# Designing a minibinder against a LysR family regulator

The target is a DNA-binding transcriptional regulator of the LysR family from Actinomycetes, possibly just one domain of it.

Target sequence: MIGELAEHHPGVSIEVLEHEPEEALRLLAADEVALALTYDYNLAPHAVGTAVETRPLWSTPWGLGVRSEEAKALGGKDGAADAATIFTAFGKHHWIGNSRNIADETVLRIIASIAGFEPDMRHQSDSLDLVEELILARLGVGLLPMDRPACSVITILPLHHPDLRLRAYARTRSGHSGWPALALVLERLGRKA

Starting binder: MPVEKMRIAYESGNGAFLITAEETDDGVYLVINLAGWPNDDDDKRKVRLPFSSIEIRRRRRRR

Modelled complex:
């Protein structure tokens, strides 16, 4: 299979470009890229027009990252508690944003609004490693994916009602999926888990 | 011979994607890790695209 596919696409060179979230979709619309790998959150969906075909790739639950000592102080109800209850327990903390495109800030403010407060957004980070370092330094709390490798001093508290999920997508311009090399990439990205 | 260039943009920062190139004895593979973080299990959520010329360019806005 792989050798057969390589015979069909011998003259394809792949160039990968890292971009800010909104920029990837702009490049797709301007026909500057063939494929955009994008994400959004269920609570802050990124709407696209009919000129874009969207293929879901995967999603993962996200939770509130806190120091484990503080999670333990909640008395064991953290796994069953709704998102507003969890947020209220940390309402006087500083809050860490984890996005240059403000999507994480939007999610934080939505859940905090449900909980009845405005979060004190003190730090902004463009990496999950930095979010963890800030949590460890007692500088705040912030959102982390639930499937991140375990750290004994950080606990990621699940959020329910509402749930928070990051959703990853492969996006193409409508009607452009007939390019065999692109179809191969899309097939491999969509492999069954 | 003409080379078709496929340009792929990806959004970074939230752990959704980690994209690397792996150089092996039989070629260069584009590896897309859909989990967005390193792990010990190289089959977990990794997509390997066979061969060809691969170039990864990073663009970051300065603020």
């Amino acid at each position: 299979m792989i050798g057969e596919l390589a015979e069909h696409h011998p003259g394809v060179s792949i160039e990968v470009l890292e971009h800010e979230p909104e920029e990837a979709l702009r490049l797709l619309a301007a026909d500057e890229v063939a494929l955009a790998l994008t994400y959004d959150y269920n609570l802050a969906p990124h709407a696209v027009g009919t000129a874009v075909e969207t293929r879901p790739l995967w999603s993962t639950p996200w939770g509130l990252g806190v120091r484990s000592e503080e999670a333990k102080a909640l008395g064991g109800k953290d796994g069953a508690a709704d998102a507003a209850t969890i947020f209220t327990a940390f309402g006087k903390h500083h809050w860490i944003g984890n996005s240059r495109n403000i999507a994480d800030e939007t999610v934080l403010r939505i859940i905090a609004s449900i909980a009845g407060f405005e979060p004190d957004m003190r730090h902004q980070s463009d990496s999950l490693d930095l979010v963890e370092e800030l949590i460890l330094a007692r500088l705040g709390v912030g959102l982390l994916p639930m499937d991140r490798p375990a750290c004994s001093v950080i606990t990621i508290l699940p959020l329910h009602h509402p749930d928070l999920r990051l959703r990853a997508y492969a996006r193409t311009r409508s009607g452009h999926s007939g390019w065999p090399a692109l179809a191969l990439v899309l097939e491999r990205l969509g492999r069954k888990a | 011979m003409p080379v078709e260039k496929m340009r792929i943009a990806y959004e970074s920062g939230n752990g959704a994607f980690l994209i690397t190139a792996e150089e092996t004895d039989d070629g260069v593979y584009l590896v897309i890790n859909l989990a967005g973080w390193p792990n010990d299990d190289d089959d977990k959520r990794k997509v390997r695209l066979p061969f060809s010329s691969i170039e990864i360019r990073r663009r970051r806005r300065r603020r």

All structures and outcomes here are computed predictions, and none has been confirmed by experiment.

## The binder loops facing target Tyr39 and Trp58

Round 1 tests Phe17Leu/Leu49Lys/Arg60Glu, and predicted target engagement falls far below that of the starting design, which remains the incumbent. Binder Phe17 normally nestles among target Leu37, Thr38, Leu57 and Ala168, Leu49 rests against target Val185 and Arg188, and Arg60 sits near the like-charged target Arg100. The variant cannot be placed reliably. Lost hydrophobic contact is a plausible cause, but the mutations cannot be judged separately.

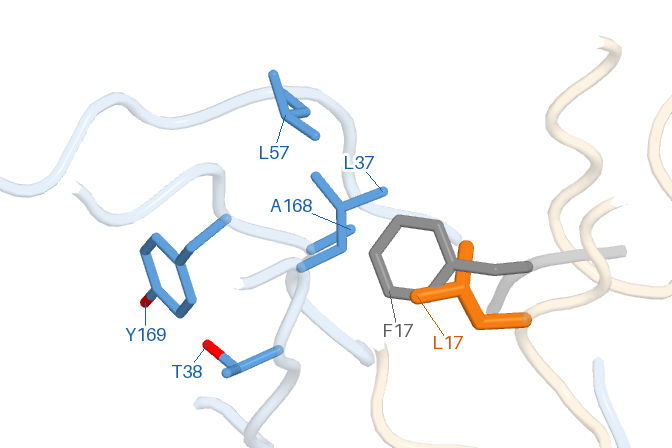
Phe17Leu near target Leu37, Thr38, Leu57 and Ala168, with the old side chain gray, the new one orange and target residues blue. Here and below, any dashes link polar atoms that lie close in one sampled model; the text follows the consensus of the predictions, so the two can differ.

Round 2 brings Val3Ile/Asn14Gly/Leu34Pro, and predicted binding is better than the incumbent's. Binder residue 3 shifts from target Ser13 to Gly11. Asn14 had touched target Tyr39 and Trp62 and hydrogen-bonded to Tyr41 and Asp104; glycine instead bonds to Tyr39 through its backbone. Pro34 still leans on target Trp58 but loses a backbone hydrogen bond to it, while binder Ala16 gains one and Phe17 also reaches that ring. The loops may settle better around Trp58, though no single mutation can be credited. All three are carried forward.

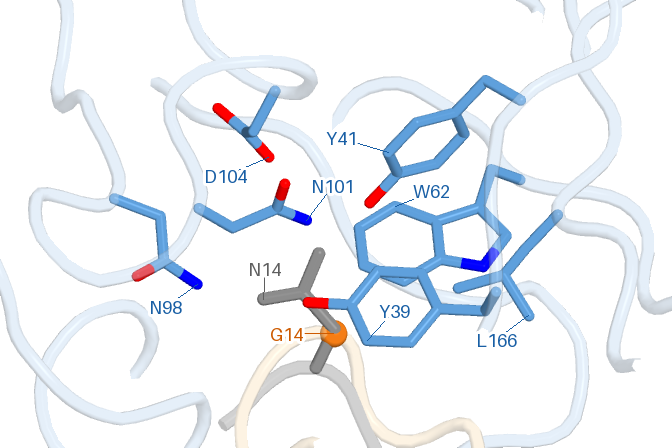
Asn14Gly beside target Tyr39, Tyr41, Trp62 and Asp104.

In round 3, Ala9Lys/Phe17Val/Pro34Glu is predicted to strongly disfavor complex formation, and no dependable pose emerges. Binder Ala9, in the first strand, fits against target Ala24 and Val33 while its backbone pairs with Leu35 and Leu37. Lysine may be too long and too charged for that spot. The variant also removes the Phe17 ring and puts an acid where Pro34 met target Trp58, so there are several suspects.

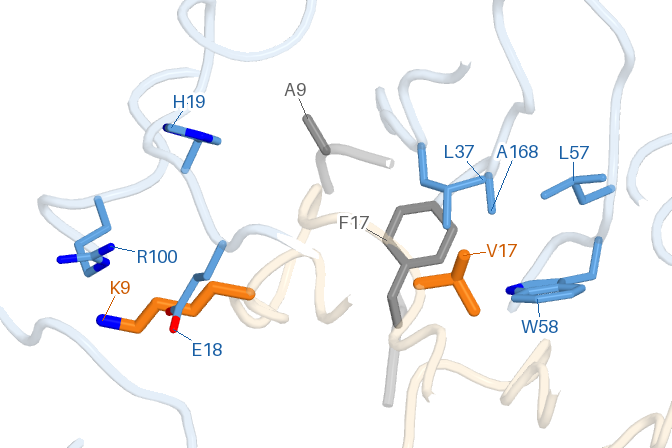
Ala9Lys and Phe17Val laid onto the earlier design's pose, near target Glu18, His19, Leu37, Trp58 and Ala168.

## The interface rim and the pocket around binder residue 17

The Leu49Tyr variant of round 4 shows essentially unchanged predicted binding, so the incumbent stays. Leucine, in the binder's fourth strand, lies against target Val185 and Arg188, whereas tyrosine meets His9 and Leu184. Binder Val47 picks up Val185, which suggests that this edge can trade one set of contacts for another.

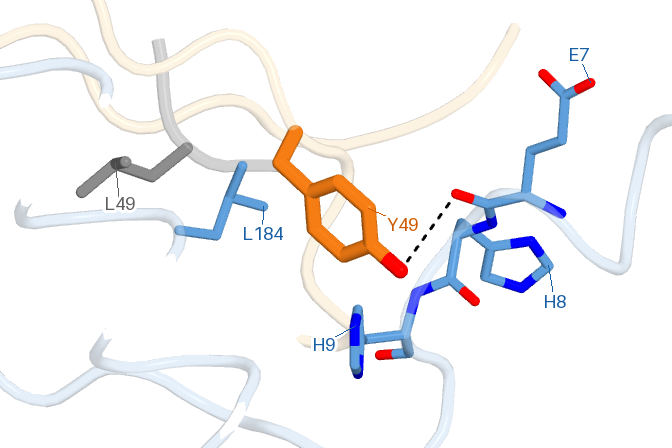
Leu49Tyr near target His9 and Leu184, with the old binder laid onto the new pose.

Round 5 evaluates Ala16Lys, and the computed call is neutral. Binder Ala16 touches target Tyr39 and Leu166. Lysine keeps those contacts, reaches Trp62, hydrogen-bonds to the Asn98 backbone and forms a salt bridge with Asp104. However, binder Gly14 loses its bond to target Tyr39. That loss and the cost of stripping water from a charge may cancel the gains. Alanine stays.

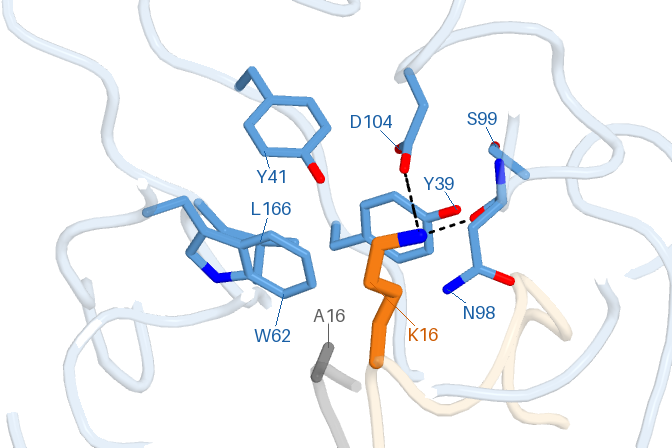
Ala16Lys among target Tyr39, Trp62, Asn98, Asp104 and Leu166.

Round 6 tries Arg60Ala, and predicted engagement is comparable to the incumbent's. This arginine in the binder's tail only grazes target Glu18 and Arg100, and alanine makes no lasting contact. Binder Arg62 now approaches Arg100, so any repulsion may simply have moved. The mutation is not kept.

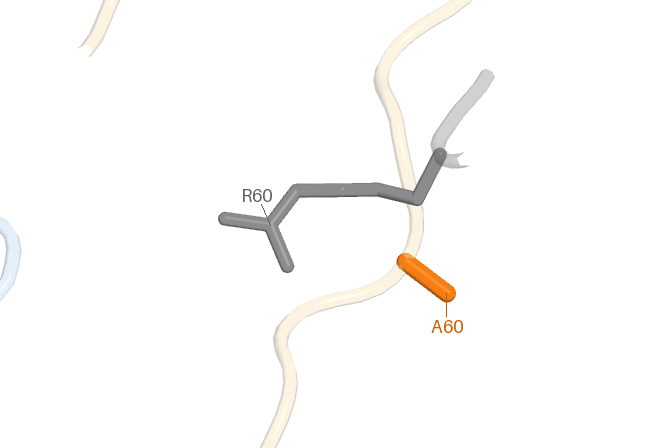
Arg60Ala, with the old binder laid onto the new pose and no target residue near enough to draw.

After Phe17Tyr in round 7, modelled binding is on par with the incumbent's. The ring keeps target Leu37, Thr38, Trp58 and Ala168, adds Leu57, and hydrogen-bonds to the backbone of Thr38 and Tyr169. Binder Ala16 loses its bond to Trp58. The pocket appears to accept either ring, with no net reward for the hydroxyl, and phenylalanine remains.

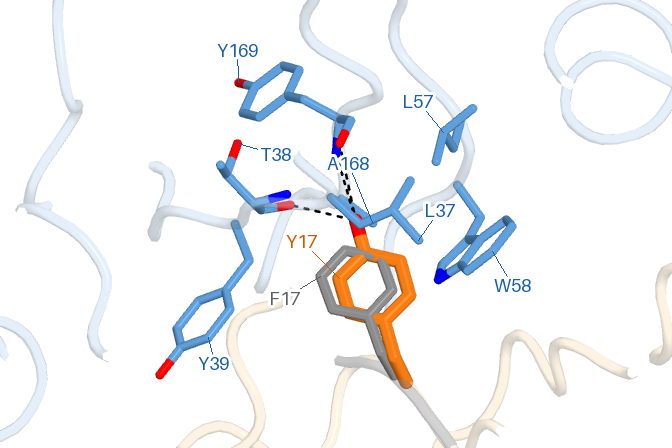
Phe17Tyr among target Leu37, Thr38, Trp58, Ala168 and Tyr169.

## The binder's first strand and its neighbors

Round 8's Arg7Met is predicted to leave complex formation about the same. Binder Arg7 forms a salt bridge with target Glu15 and a hydrogen bond to the Glu32 backbone. Methionine gives these up but lies along target Glu15, Leu17 and Val33, and backbone pairing with Ala34 extends to Leu35. A long nonpolar side chain can apparently stand in for the charge. Arginine is retained.

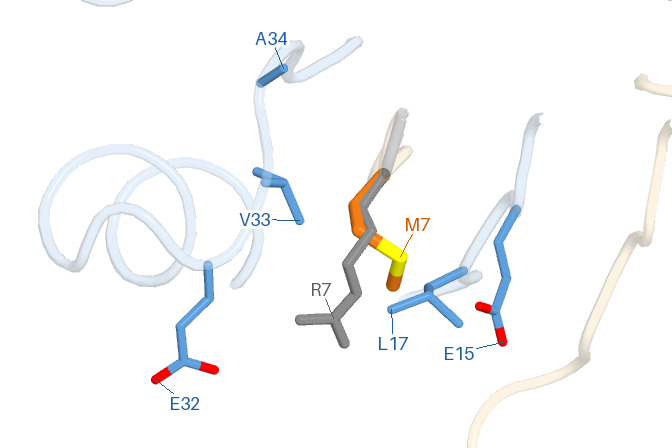
Arg7Met beside target Glu15, Leu17, Glu32, Val33 and Ala34.

The round 9 variant, Tyr10Arg/Phe17Met/Leu30Gln, shows greatly reduced predicted binding and has no trustworthy pose. In the incumbent, binder Tyr10 covers target Val16, Leu17, Glu18 and Leu37, Leu30 also meets Val16, and Phe17 fills its pocket. Removing both rings while bringing polar groups to a largely nonpolar surface probably undermines the core, though each mutation's share is unknown.

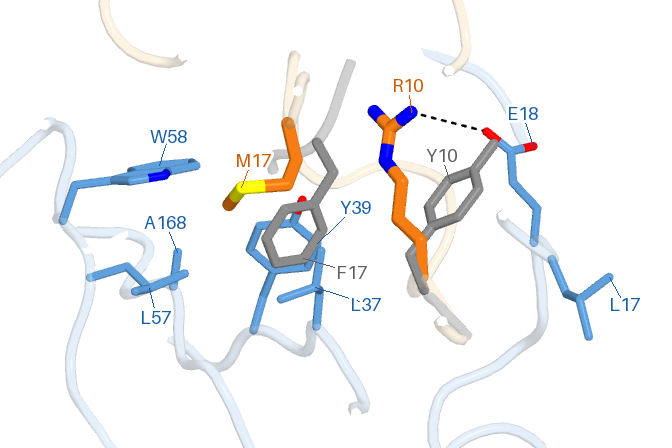
Tyr10Arg and Phe17Met near target Leu17, Glu18, Leu37, Trp58 and Ala168.

Round 10 evaluates Glu4Asp/Glu11Arg/Ile19Thr, and the computed call is strongly unfavorable. Binder Glu4 rests on and hydrogen-bonds to target Trp179, Glu11 bonds to the backbone of target Glu22 and Tyr39, and Ile19 touches target Val16. The variant's placement is too uncertain to read. Aspartate may fall short, arginine cannot accept hydrogen bonds as glutamate does, and threonine offers less nonpolar surface; any of these could matter.

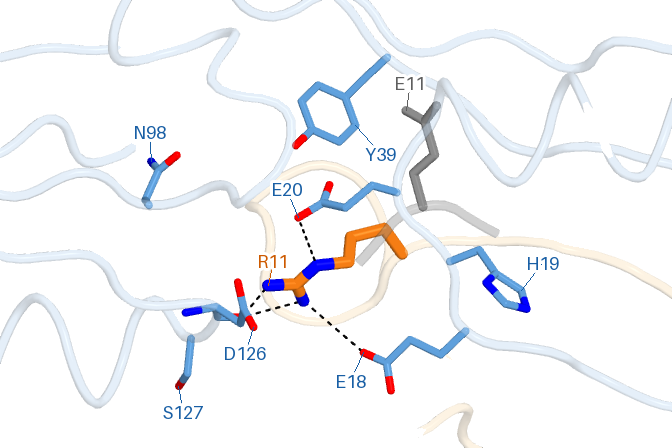
Glu11Arg near target Glu18, His19, Glu20 and Tyr39.

Round 11 introduces Gly14Tyr/Ile19Leu/Arg48Glu, and predicted engagement drops below the incumbent's. Binder Tyr14 exchanges glycine's bond to target Tyr39 for contacts with Trp62, Asn98, Asp104, Asp126 and Leu128. Leu19 adds target Leu37 to Val16, and Glu48 makes a backbone hydrogen bond to target Arg188, which Arg48 only brushed. Elsewhere, binder Trp37 loses target Arg148 and Phe51 loses target Ile14. Crowding a ring against acidic residues may be costly, but the contacts do not settle the cause.

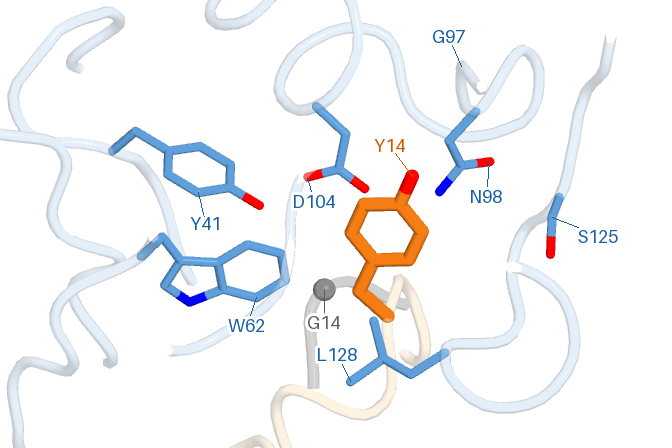
Gly14Tyr among target Tyr41, Trp62, Asn98, Asp104 and Leu128.

With Arg7Ala/Ile19Val/Ile32Met in round 12, predicted binding is worse than the incumbent's. Binder Ala7 keeps target Val33 and the backbone pairing but loses the links to Glu15 and Glu32, without methionine's length to compensate. Val19 scarcely reaches target Val16, and Met32 keeps target Leu37 and Leu189 but loses Trp58. These small losses may add up.

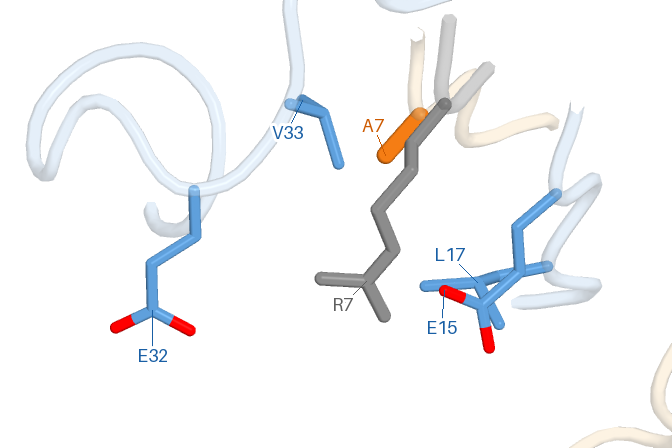
Arg7Ala beside target Glu15, Leu17, Glu32 and Val33.

## The nonpolar surface around target Ile14, Val16 and Leu189

In round 13, Ile56Val is expected to leave complex formation largely unaffected. Isoleucine, in the binder's fifth strand, touches target Val16, and the shorter valine nearly loses it. Binder Tyr10 and Ile19 also cover Val16, which may make this contact dispensable. The incumbent stands.

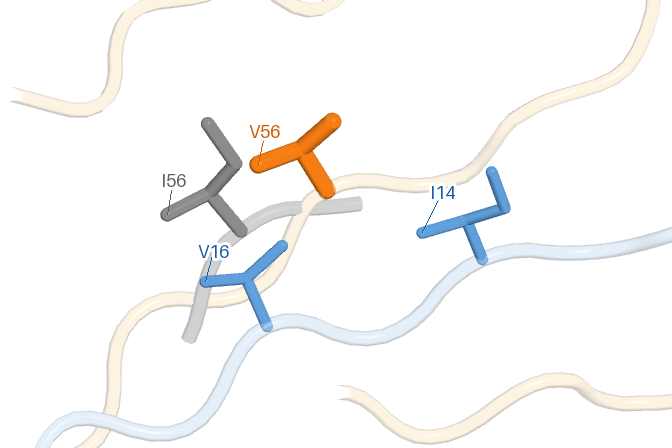
Ile56Val next to target Ile14 and Val16.

The Ile32Val variant of round 14 shows about the same modelled binding and is not adopted. Isoleucine, in the binder's third strand, reaches target Leu37, Trp58 and Leu189, while valine keeps only Leu189. The trim may be tolerated because binder Phe17 also covers Leu37 and Trp58.

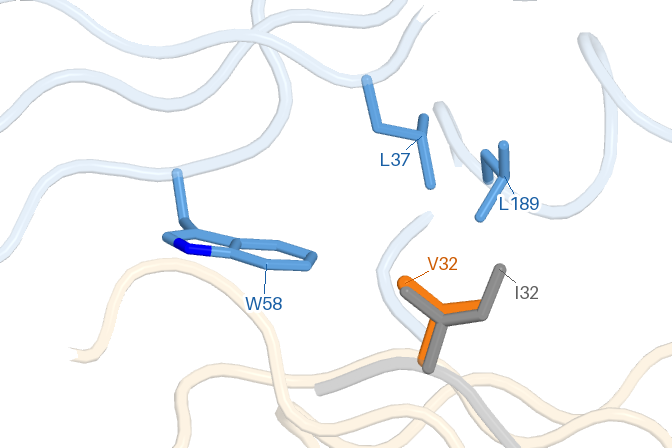
Ile32Val near target Leu37, Trp58 and Leu189.

Round 15 evaluates Met6Val/Phe17Asp/Ser53Tyr, and the predicted effect is severely unfavorable, with no credible pose. Binder Met6 extends among target Ile14, Trp179, Ala181, Leu182 and Val185, a space valine is probably too short to fill. Aspartate would bring a charge into the mostly nonpolar Phe17 pocket, and tyrosine adds bulk where binder Ser53 pairs with the target Ile14 backbone. The three effects cannot be separated.

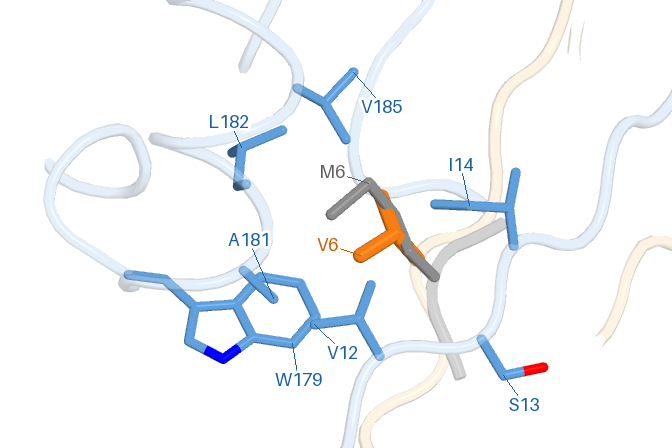
Met6Val among target Ile14, Trp179, Ala181, Leu182 and Val185.

## The loops flanking the binder's fourth strand

Round 16 tests Ser52Glu, and predicted engagement improves on the incumbent's. Binder Ser52 hydrogen-bonds to the backbone of target Pro10. Glutamate instead lies against target Gly11 and pairs backbone to backbone with Val12, although binder Phe51 loses target Val185. No salt bridge appears, so the gain may come from lengthening the pairing of the fifth strand rather than from charge. This variant becomes the incumbent.

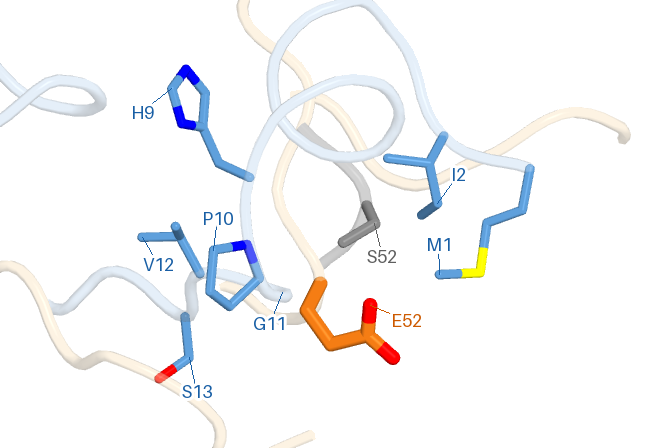
Ser52Glu beside target Pro10, Gly11, Val12 and Ser13.

In round 17, Trp37Ile makes predicted binding far worse than the incumbent's. Binder Trp37 spreads across a target loop, touching Pro145, Asp147, Arg148 and Pro149, whereas isoleucine reaches only Asp147. Flat aromatic rings stack well against prolines, and a smaller branched side chain apparently cannot replace that surface. As the sole mutation, it ties the loss to this position.

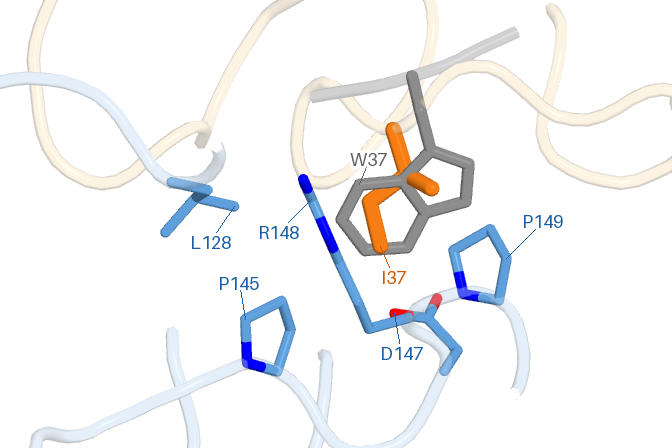
Trp37Ile against target Pro145, Asp147, Arg148 and Pro149.

Round 18's Arg45His/Ile54Val/Arg61Ile is predicted to disfavor complex formation. Binder Arg45 only skims target Asp147 and Lys192, and histidine just skims Lys192. Isoleucine at 61 drops a faint contact with target Asp126. Val54 pulls back from target Ile14, which binder Met6 also loses, while Ile56 loses target Val16. Looser packing along this target strand could explain the decline, but no mutation is isolated.

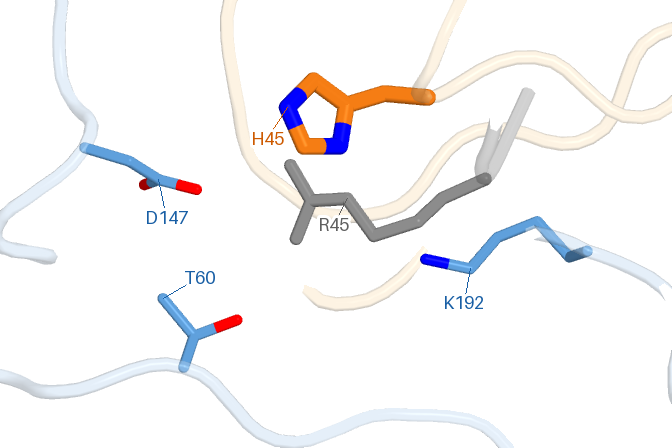
Arg45His near target Thr60, Asp147 and Lys192.

## What this target wants from a binder

The best design is the round 16 variant, carrying Val3Ile/Asn14Gly/Leu34Pro/Ser52Glu. Its interface is modelled with confidence, and its predicted binding is far better than the starting design's.

Final binder: MPIEKMRIAYESGGGAFLITAEETDDGVYLVINPAGWPNDDDDKRKVRLPFESIEIRRRRRRR

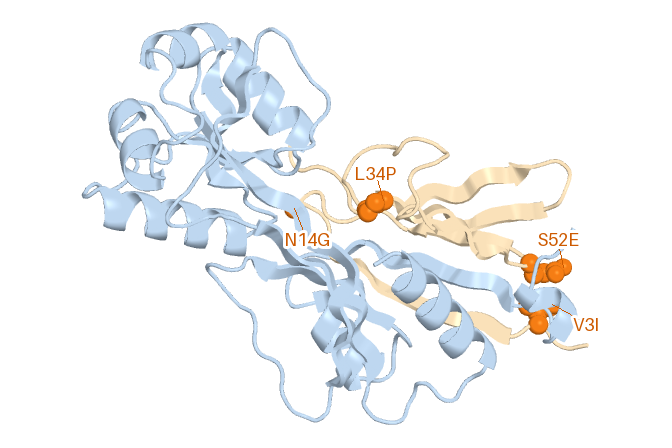
The whole final complex, with the target pale blue, the binder pale orange and side chains that differ from the start as orange spheres.

The predictions favor a binder built on backbone pairing. Binder residues 4 to 11 run along target Gly11 to His19 and also pair with Ala34, Leu35 and Leu37, while residues 52 to 57 pair with target Val12 to Glu18. Glutamate at 52 helps, and Ile3, Gly14 and Pro34 are favored as a set.

Among binder side chains, the clearest predicted need is the large ring of Trp37 against the target's Pro145 to Pro149 loop. Position 17 accepts phenylalanine or tyrosine; every non-aromatic replacement fares badly, though always alongside other mutations. Similarly indirect evidence supports a long nonpolar Met6, a small Ala9, an aromatic Tyr10, glutamates at 4 and 11, and isoleucines at 19 and 54. Position 7 takes a long side chain, charged or not, and positions 16, 32, 49, 56 and 60 each tolerate a change without gain.

The predictions argue against shrinking the aromatic anchors, putting charges into nonpolar pockets or trimming several contacts at once. They also give little reason to add a salt bridge or hydrogen bond for its own sake.